The target is a sigma-70 family RNA polymerase sigma factor from Bacteroidales, or possibly one domain of it. Its site spans several helices and adjoining loops, mixing nonpolar residues with charged ones.

Target sequence: MYQKADEIIWNLCLKGDRKAFEVLYRRYYPILYNYGKIYSKDTDLVKNCLQNFFVKLMSNYSGLSQTASVRCYLLKAFRYALYNELKSEQIRNGILISCPDDVLTVKADQFLDEEDLSPKNVFISSAFRKLSSKQQEILYLYYIRELNHDEISDLLNINYQSSKNLLFRSIAKLRSLLLSDSFMDEE

The starting binder has 63 residues, forming two helices joined by a loop: MSDEERELREKIDRYYDAILQILREPDEESDGDGGISRDQLRRVIKLFFDAYDISAKLRELRR

A model of the two together, with the target as the first chain:
């Protein structure tokens, strides 16, 4: 049931099968939780958002559509739910939102502070922090979630070529930062 | 202060040490120009995000 069954499980969910929703929940809760944590250090907010997300999914199953990628659909739908929750939180805290991209940013401040790292490892943390939030996001989606460019472009609402270009630039920048002379000075 | 905090910090350092080791590996698949193959880069990125998760746990523990 579990592995070859994303499409099968989803089709049963579209028919309101509660056991299929339980399988979907068990499979995707840890994936979506870990994804949500890249955008927020408030784990209670992420957990609550995720619980409400699944409740709404189950309650509104008749409005759900077939999809070529259940994984991408759930990541995209949860990203939207998290965007709305973070936007609402920022407004409640009096934070002026000048751009929607400012709501969903990869939280680089979750990397360990330089003073807590051994000196050799400060450089590695610094390299990742120099990537933009969008660059860190596409590296996560491509390498950790293993999404292809069709899925990434759909999830991020960008065209296919923009997804390829963003990944290429992110890889190129990361390579350059990791191979800089200051990192290799120990030789 | 706690043993748990110390263990998490040591684990983060081990992840970063592994990244350094990967970056120093000779690799037949490396491009000649970049010196980092697709496989090395994939492994490095996975280790970075694992360390990111541990860093998040450590920051929660300190609060």
């Amino acid at each position: 049931m579990y592995q070859k069954a994303d499409e099968i499980i989803w089709n049963l969910c579209l028919k309101g099968d509660r056991k299929a929703f339980e399988v979907l929940y068990r499979r995707y809760y840890p994936i979506l939780y870990n994804y949500g944590k890249i955008y927020s250090k408030d784990t209670d907010l992420v957990k609550n958002c995720l619980q409400n997300f699944f409740v709404k999914l189950m309650s509104n199953y008749s409005g759900l559509s077939q999809t070529a990628s259940v994984r991408c659909y759930l990541l995209k739908a949860f990203r939207y739910a998290l965007y709305n929750e973070l936007k609402s939180e920022q407004i409640r805290n009096g934070i002026l939102i000048s751009c929607p991209d400012d709501v969903l940013t990869v939280k680089a401040d979750q990397f360990l502070d330089e003073e807590d790292l051994s000196p050799k490892n400060v450089f590695i943390s610094s390299a990742f922090r120099k990537l933009s939030s969008k660059q860190q996001e596409i590296l996560y989606l491509y390498y950790i979630r293993e999404l292809n460019h069709d899925e990434i472009s759909d999830l991020l609402n960008i065209n296919y070529q923009s997804s390829k270009n963003l990944l290429f630039r992110s890889i190129a920048k990361l390579r350059s930062l990791l191979l800089s002379d200051s990192f290799m000075d120990e030789e | 202060m706690s043993d748990e905090e110390r263990e998490l910090r040591e684990k983060i350092d081990r992840y970063y040490d592994a990244i350094l080791q990967i970056l120093r590996e000779p690799d037949e698949e490396s491009d000649g120009d970049g010196g980092i193959s697709r496989d090395q880069l994939r492994r490095v990125i996975k280790l970075f995000f694992d360390a990111y998760d541990i860093s998040a746990k450590l920051r929660e523990l300190r609060r």

All structures here are computed, and each effect on binding is a model's judgment of the interface, not a measurement. Every design edits the parent sequence, the best binder so far, and is compared with it. Residues numbered above 63 always belong to the target.

## Design 1

Problem: On the binder's second helix, Y52 hydrogen-bonds to the backbone of target I38 and K107 and lies against I38, Q110 and F111. Binder E60 hydrogen-bonds to target T43. What does Y52M+E60D do?

Solution: Predicted affinity is about unchanged, and the parent sequence stays. M52 keeps only Q110, while D60 holds target T43 and adds a salt bridge to target K47. Gains and losses may cancel.

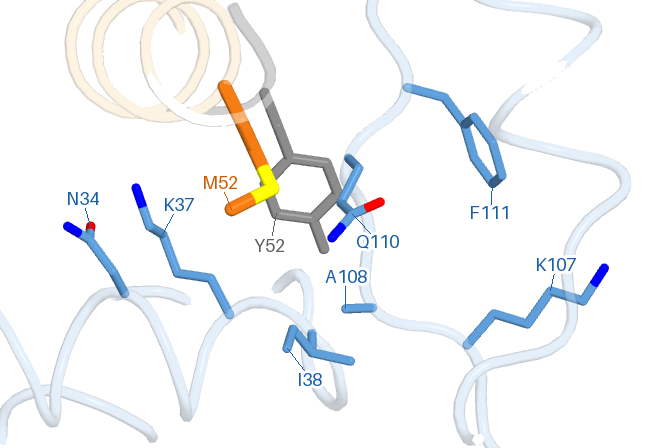
Y52M near target I38, Q110 and F111, with the old side chain gray, the new one orange and target residues blue. Each close-up shows one of several predicted models, with close polar atoms joined by dashes; the description keeps to bonds found in a majority of the models.

## Design 2

Problem: In the binder's first helix, D13 grazes the target and Y16 rests on L117, N121 and I124. In the second, L47 has no steady partner, while R59 contacts D109, Q110 and D113. How does D13N+Y16V+L47H+R59A fare?

Solution: Computed binding goes down. N13 gains hydrogen bonds, but V16 loses L117, and neither H47 nor A59 engages the target. Shrinking the tyrosine and arginine probably costs more than N13 recovers.

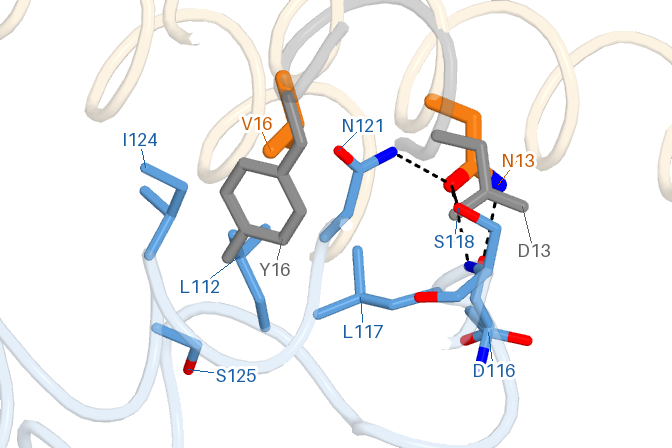
Y16V and D13N beside target L117, S118, N121 and I124.

## Design 3

Problem: Binder D17 forms a salt bridge with K120, E60 bonds to target T43, and D13 and R24 make little or no contact. What follows from D13R+D17L+R24T+E60Q?

Solution: Predicted affinity falls sharply, and the model cannot place the binder reliably. Removing acids and adding arginine near K120 may spoil the charge match, though no contacts are available to confirm this.

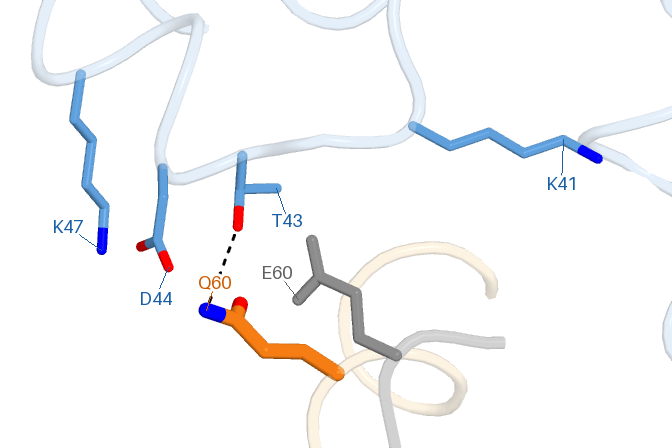
E60Q near target K41, T43, D44 and K47.

## Design 4

Problem: D13Y+D17S replaces two acids on the binder's first helix, one skimming N121 and the other paired with K120. Which way does computed binding move?

Solution: It goes down. Neither new side chain finds a steady partner, and binder I36 loses L178. The missing K120 salt bridge is a plausible contributor.

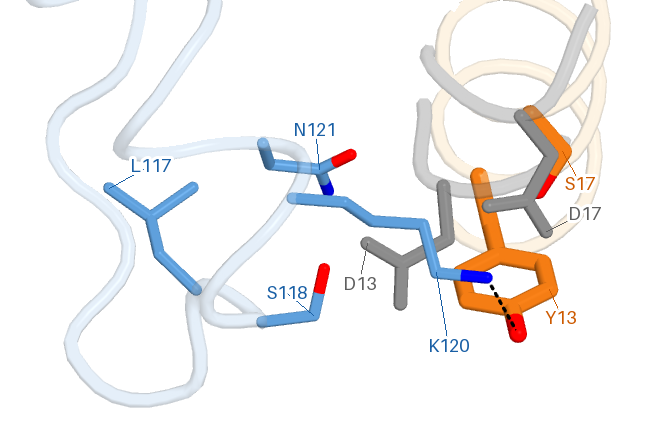
D13Y and D17S beside target K120 and N121.

## Design 5

Problem: On the binder's second helix, I45 sits against Y143 and L174, F49 covers Y140 and I144, and R62 pairs with D116. Binder R24 has no steady contact. What is the effect of R24N+I45F+F49L+R62L?

Solution: The predicted effect is strongly negative, with no dependable bound structure. Reshaping neighboring nonpolar side chains while removing a salt bridge offers several possible causes.

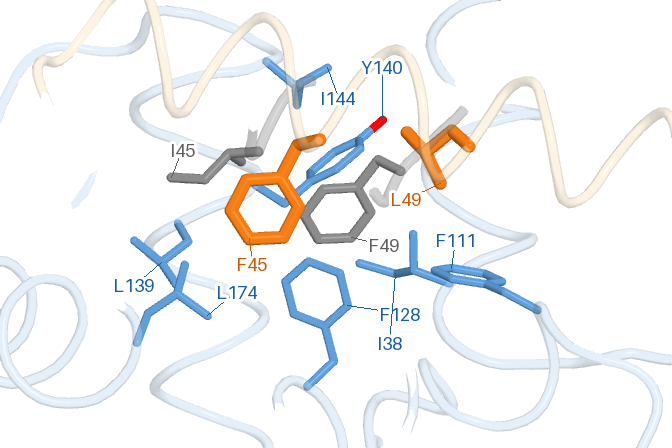
I45F and F49L among target F128, Y140, I144 and L174.

## Design 6

Problem: I45F+R63L changes the isoleucine against Y143 and L174, along with the binder's last residue, which only brushes target K41. What happens?

Solution: Computed binding goes down steeply, again without a trustworthy pose. I45F is shared with design 5, suggesting that a rigid ring is too bulky here, although it is never tested alone.

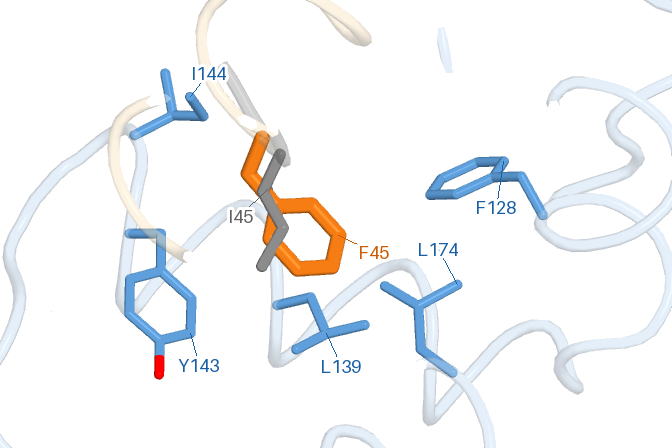
I45F surrounded by target F128, L139, Y143 and L174.

## Design 7

Problem: Binder L23, on the first helix, touches L178. In the loop, D33 has no steady partner and I36 contacts R175, L178 and L179. Y52 bonds to the backbone of target I38 and K107. How does L23M+D33N+I36L+Y52F compare?

Solution: Predicted affinity rises greatly, making this the parent sequence. The binder shifts: M23 reaches R175 as well as L178, F52 rests on Q110 and F128, and R42 pairs with E146. N33 stays free, and L36 only grazes R175. Better nonpolar seating may outweigh the lost hydrogen bonds, but no single edit can take the credit.

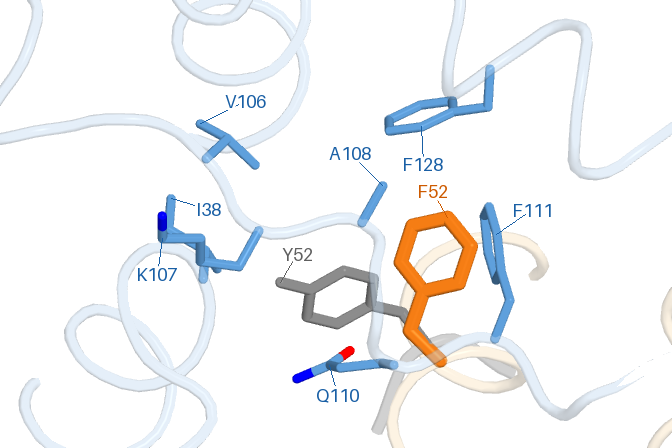
Y52F near target I38, Q110, F111 and F128.

## Design 8

Problem: Binder L20 lies against K120 and I124, and F52 against Q110 and F128. What does L20V+F52Y do?

Solution: The predicted effect is heavily negative. V20 loses K120, while Y52 bonds to the backbone of target K37 but leaves F128. The shifted binder also gives up packing on Y143 and I144. The shorter valine, the restored hydroxyl or both may unseat it.

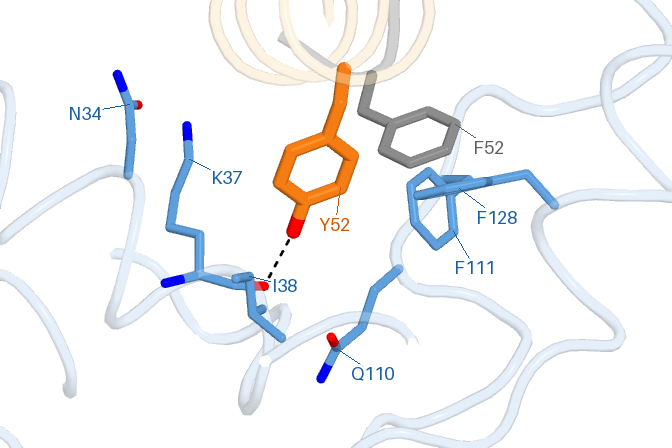
F52Y beside target K37, Q110, F111 and F128.

## Design 9

Problem: On the binder's second helix, R38 skims Y142 and Y143, and I45 nestles against L139, Y143 and I144. How does R38E+I45L fare?

Solution: Computed binding goes down. E38 hydrogen-bonds to Y143, and L45 trades I144 for F128 and L174, but binder F48 loses I124 and L174 as the pose moves. Leucine's different branching may disturb its neighbors' fit.

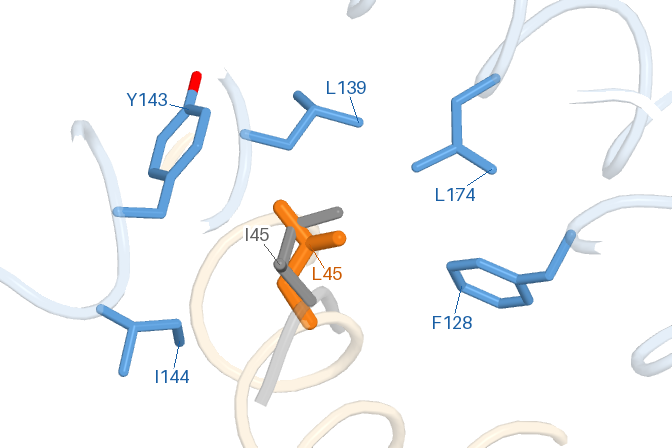
I45L among target F128, L139, Y143, I144 and L174.

## Design 10

Problem: Binder F49 contacts target I38, F128 and Y140. Binder F52 meets Q110 and F128, L20 meets K120 and I124, and loop residue G34 brushes R175. What follows from L20Q+G34N+F49N+F52M?

Solution: Predicted affinity falls a long way. Q20 bonds to the K120 backbone and N34 leans on R175, but N49 touches only I144 and M52 hardly reaches F111. Stripping rings and nonpolar bulk from this greasy surface is the likely cost.

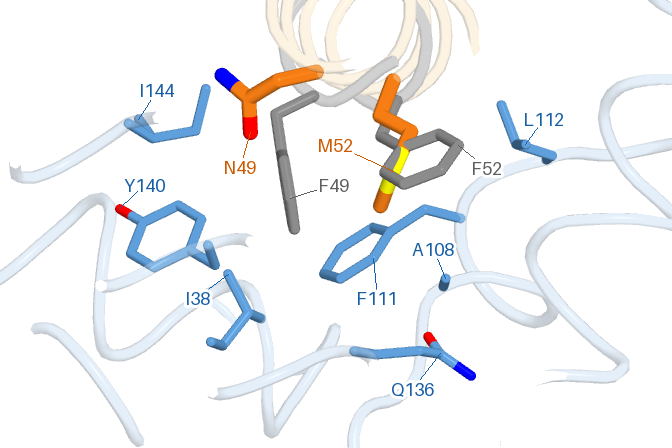
F49N and F52M near target I38, F111, Y140 and I144.

## Design 11

Problem: Binder D17 and R62 form salt bridges with K120 and D116, respectively. Binder L36 grazes R175, and K46 rests on I144. What is the effect of D17S+L36M+K46Q+R62I?

Solution: The predicted effect is roughly neutral, so the parent sequence stays. S17 hydrogen-bonds to K120, M36 and Q46 behave like their predecessors, and I62 only skims D116. The salt bridges seem dispensable here, perhaps offset by new binder contacts with R175 and Y142.

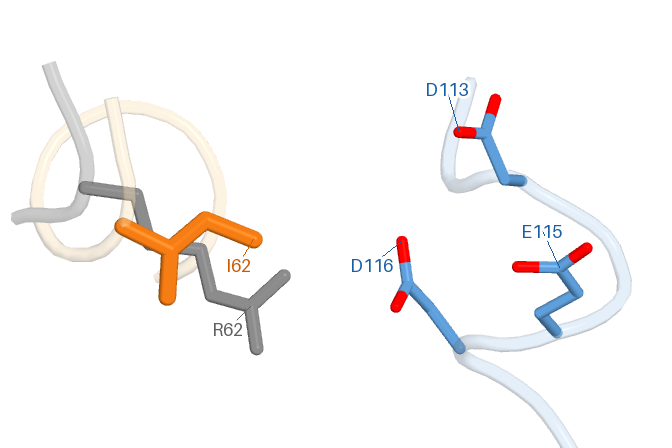
R62I near target D113, E115 and D116.

## Design 12

Problem: Binder D13 now hydrogen-bonds to N121, and D53, on the second helix, forms a salt bridge with target K37. What does D13N+D53Q do?

Solution: Predicted affinity falls. N13 adds a bond to the S118 backbone, while Q53 hydrogen-bonds to target K37 and touches target N34. The binder moves, losing packing on R175, Y143 and I144. As in design 2, N13's added bonding apparently fails to cover losses elsewhere.

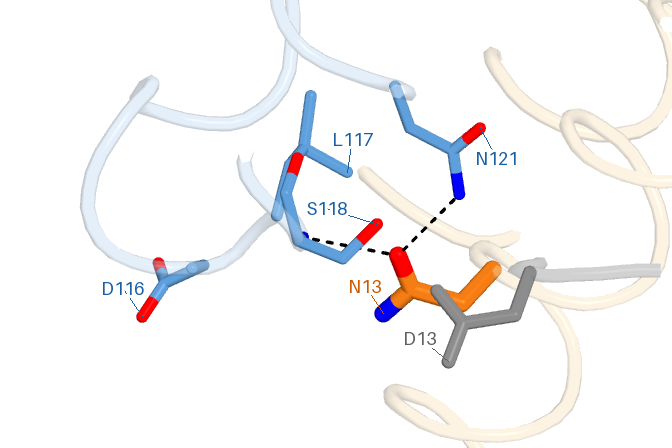
D13N beside target D116, S118 and N121.

## Design 13

Problem: On the binder's first helix, R9 bonds to the E115 backbone and pairs with D116, while Y16 lies along N121, I124 and S125. How does R9H+Y16F compare?

Solution: Computed binding goes down. H9 scarcely reaches D116, and F16 loses S125. Histidine, shorter and mostly uncharged, probably serves this acidic patch poorly, though the missing tyrosine hydroxyl may also matter.

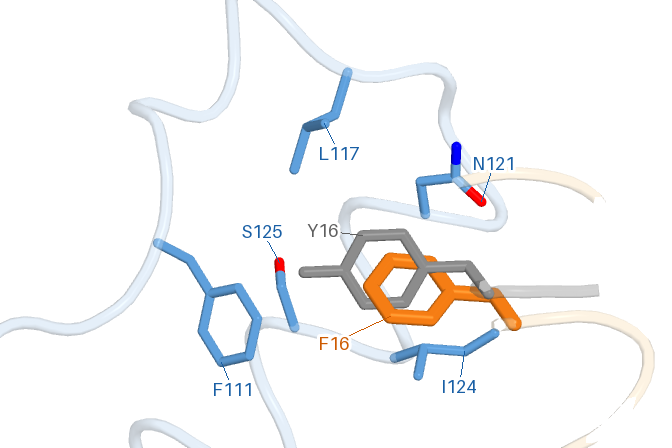
Y16F near target N121, I124 and S125.

## Design 14

Problem: Binder L20 rests on K120 and I124, while R59 now only brushes D109, F111 and L112. What happens with L20F+R59F?

Solution: Predicted affinity rises, and this becomes the parent sequence. In a shifted pose, F20 adds F123 and F183 to its partners, and F59 settles against target K41 and F111. Both rings plausibly help by covering aromatic surface and the nonpolar stems of lysines, though their shares cannot be separated.

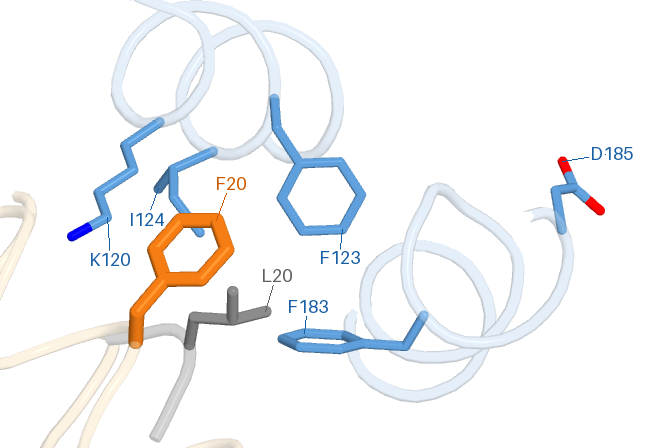
L20F among target K120, F123, I124 and F183.

## Design 15

Problem: Binder Y16 now contacts K120, N121 and I124, and I45 sits among F128, L139, Y143 and L174. What does Y16V+I45V do?

Solution: The predicted effect is negative. The binder shifts, V16 swaps N121 for F123, and V45 gains I144 but loses F128 and L174. Binder R9 also loses its D116 salt bridge. The valines probably fill their spaces less well.

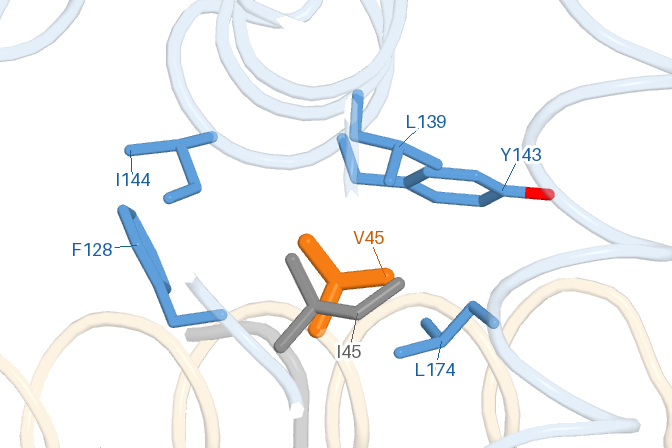
I45V beside target F128, L139, Y143, I144 and L174.

## Design 16

Problem: Late in the binder's second helix, A56 tucks against target K37 and F111, and R62 forms salt bridges with D113, E115 and D116. How does A56S+R62F fare?

Solution: Computed binding goes down sharply. S56 keeps its neighbors and hydrogen-bonds to target K37, but F62 finds no steady partner. Losing the arginine may matter more than in design 11 because it now engages a whole acidic cluster. Serine, which suits helices less than alanine does, could also contribute.

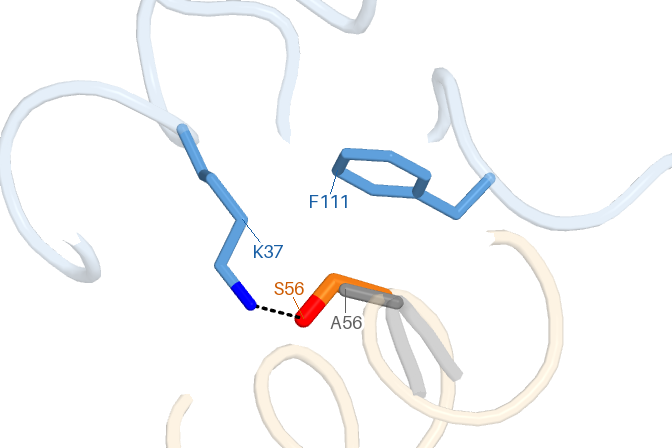
A56S beside target K37 and F111.

## What the target wants

The best binder is design 14, which carries L20F+L23M+D33N+I36L+Y52F+R59F. Its predicted affinity is far above the starting binder's, and its interface is modelled with confidence.

Final sequence: MSDEERELREKIDRYYDAIFQIMREPDEESDGNGGLSRDQLRRVIKLFFDAFDISAKLFELRR

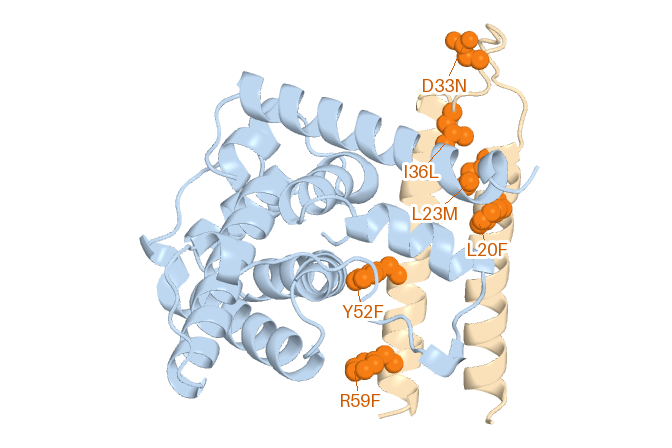
The final complex, with the target pale blue, the binder pale orange and side chains that differ from the start as orange spheres.

The predictions favor a broad nonpolar face, although edits always come in groups, so each position's preference is an inference. On the binder's first helix, Y16, F20 and M23 supply large side chains for the surface formed by I124, F123, L178 and F183. On the second, isoleucine at 45 fits among F128, L139, Y143 and L174. Binder F48 covers I124 and F128, F49 covers Y140 and I144, and F52 and F59 flank F111, with a small alanine at 56 between them.

Around this core, the predictions favor complementary charges: arginines at binder positions 9 and 62 facing the acidic stretch from D113 to D116, and acids facing the target's lysines. These pairs appear to matter more in some poses than in others.

The predictions argue against resizing or reshaping binder I45, shrinking positions 16 and 20, placing polar side chains at 20 and 49, and trading nonpolar packing for extra hydrogen bonds.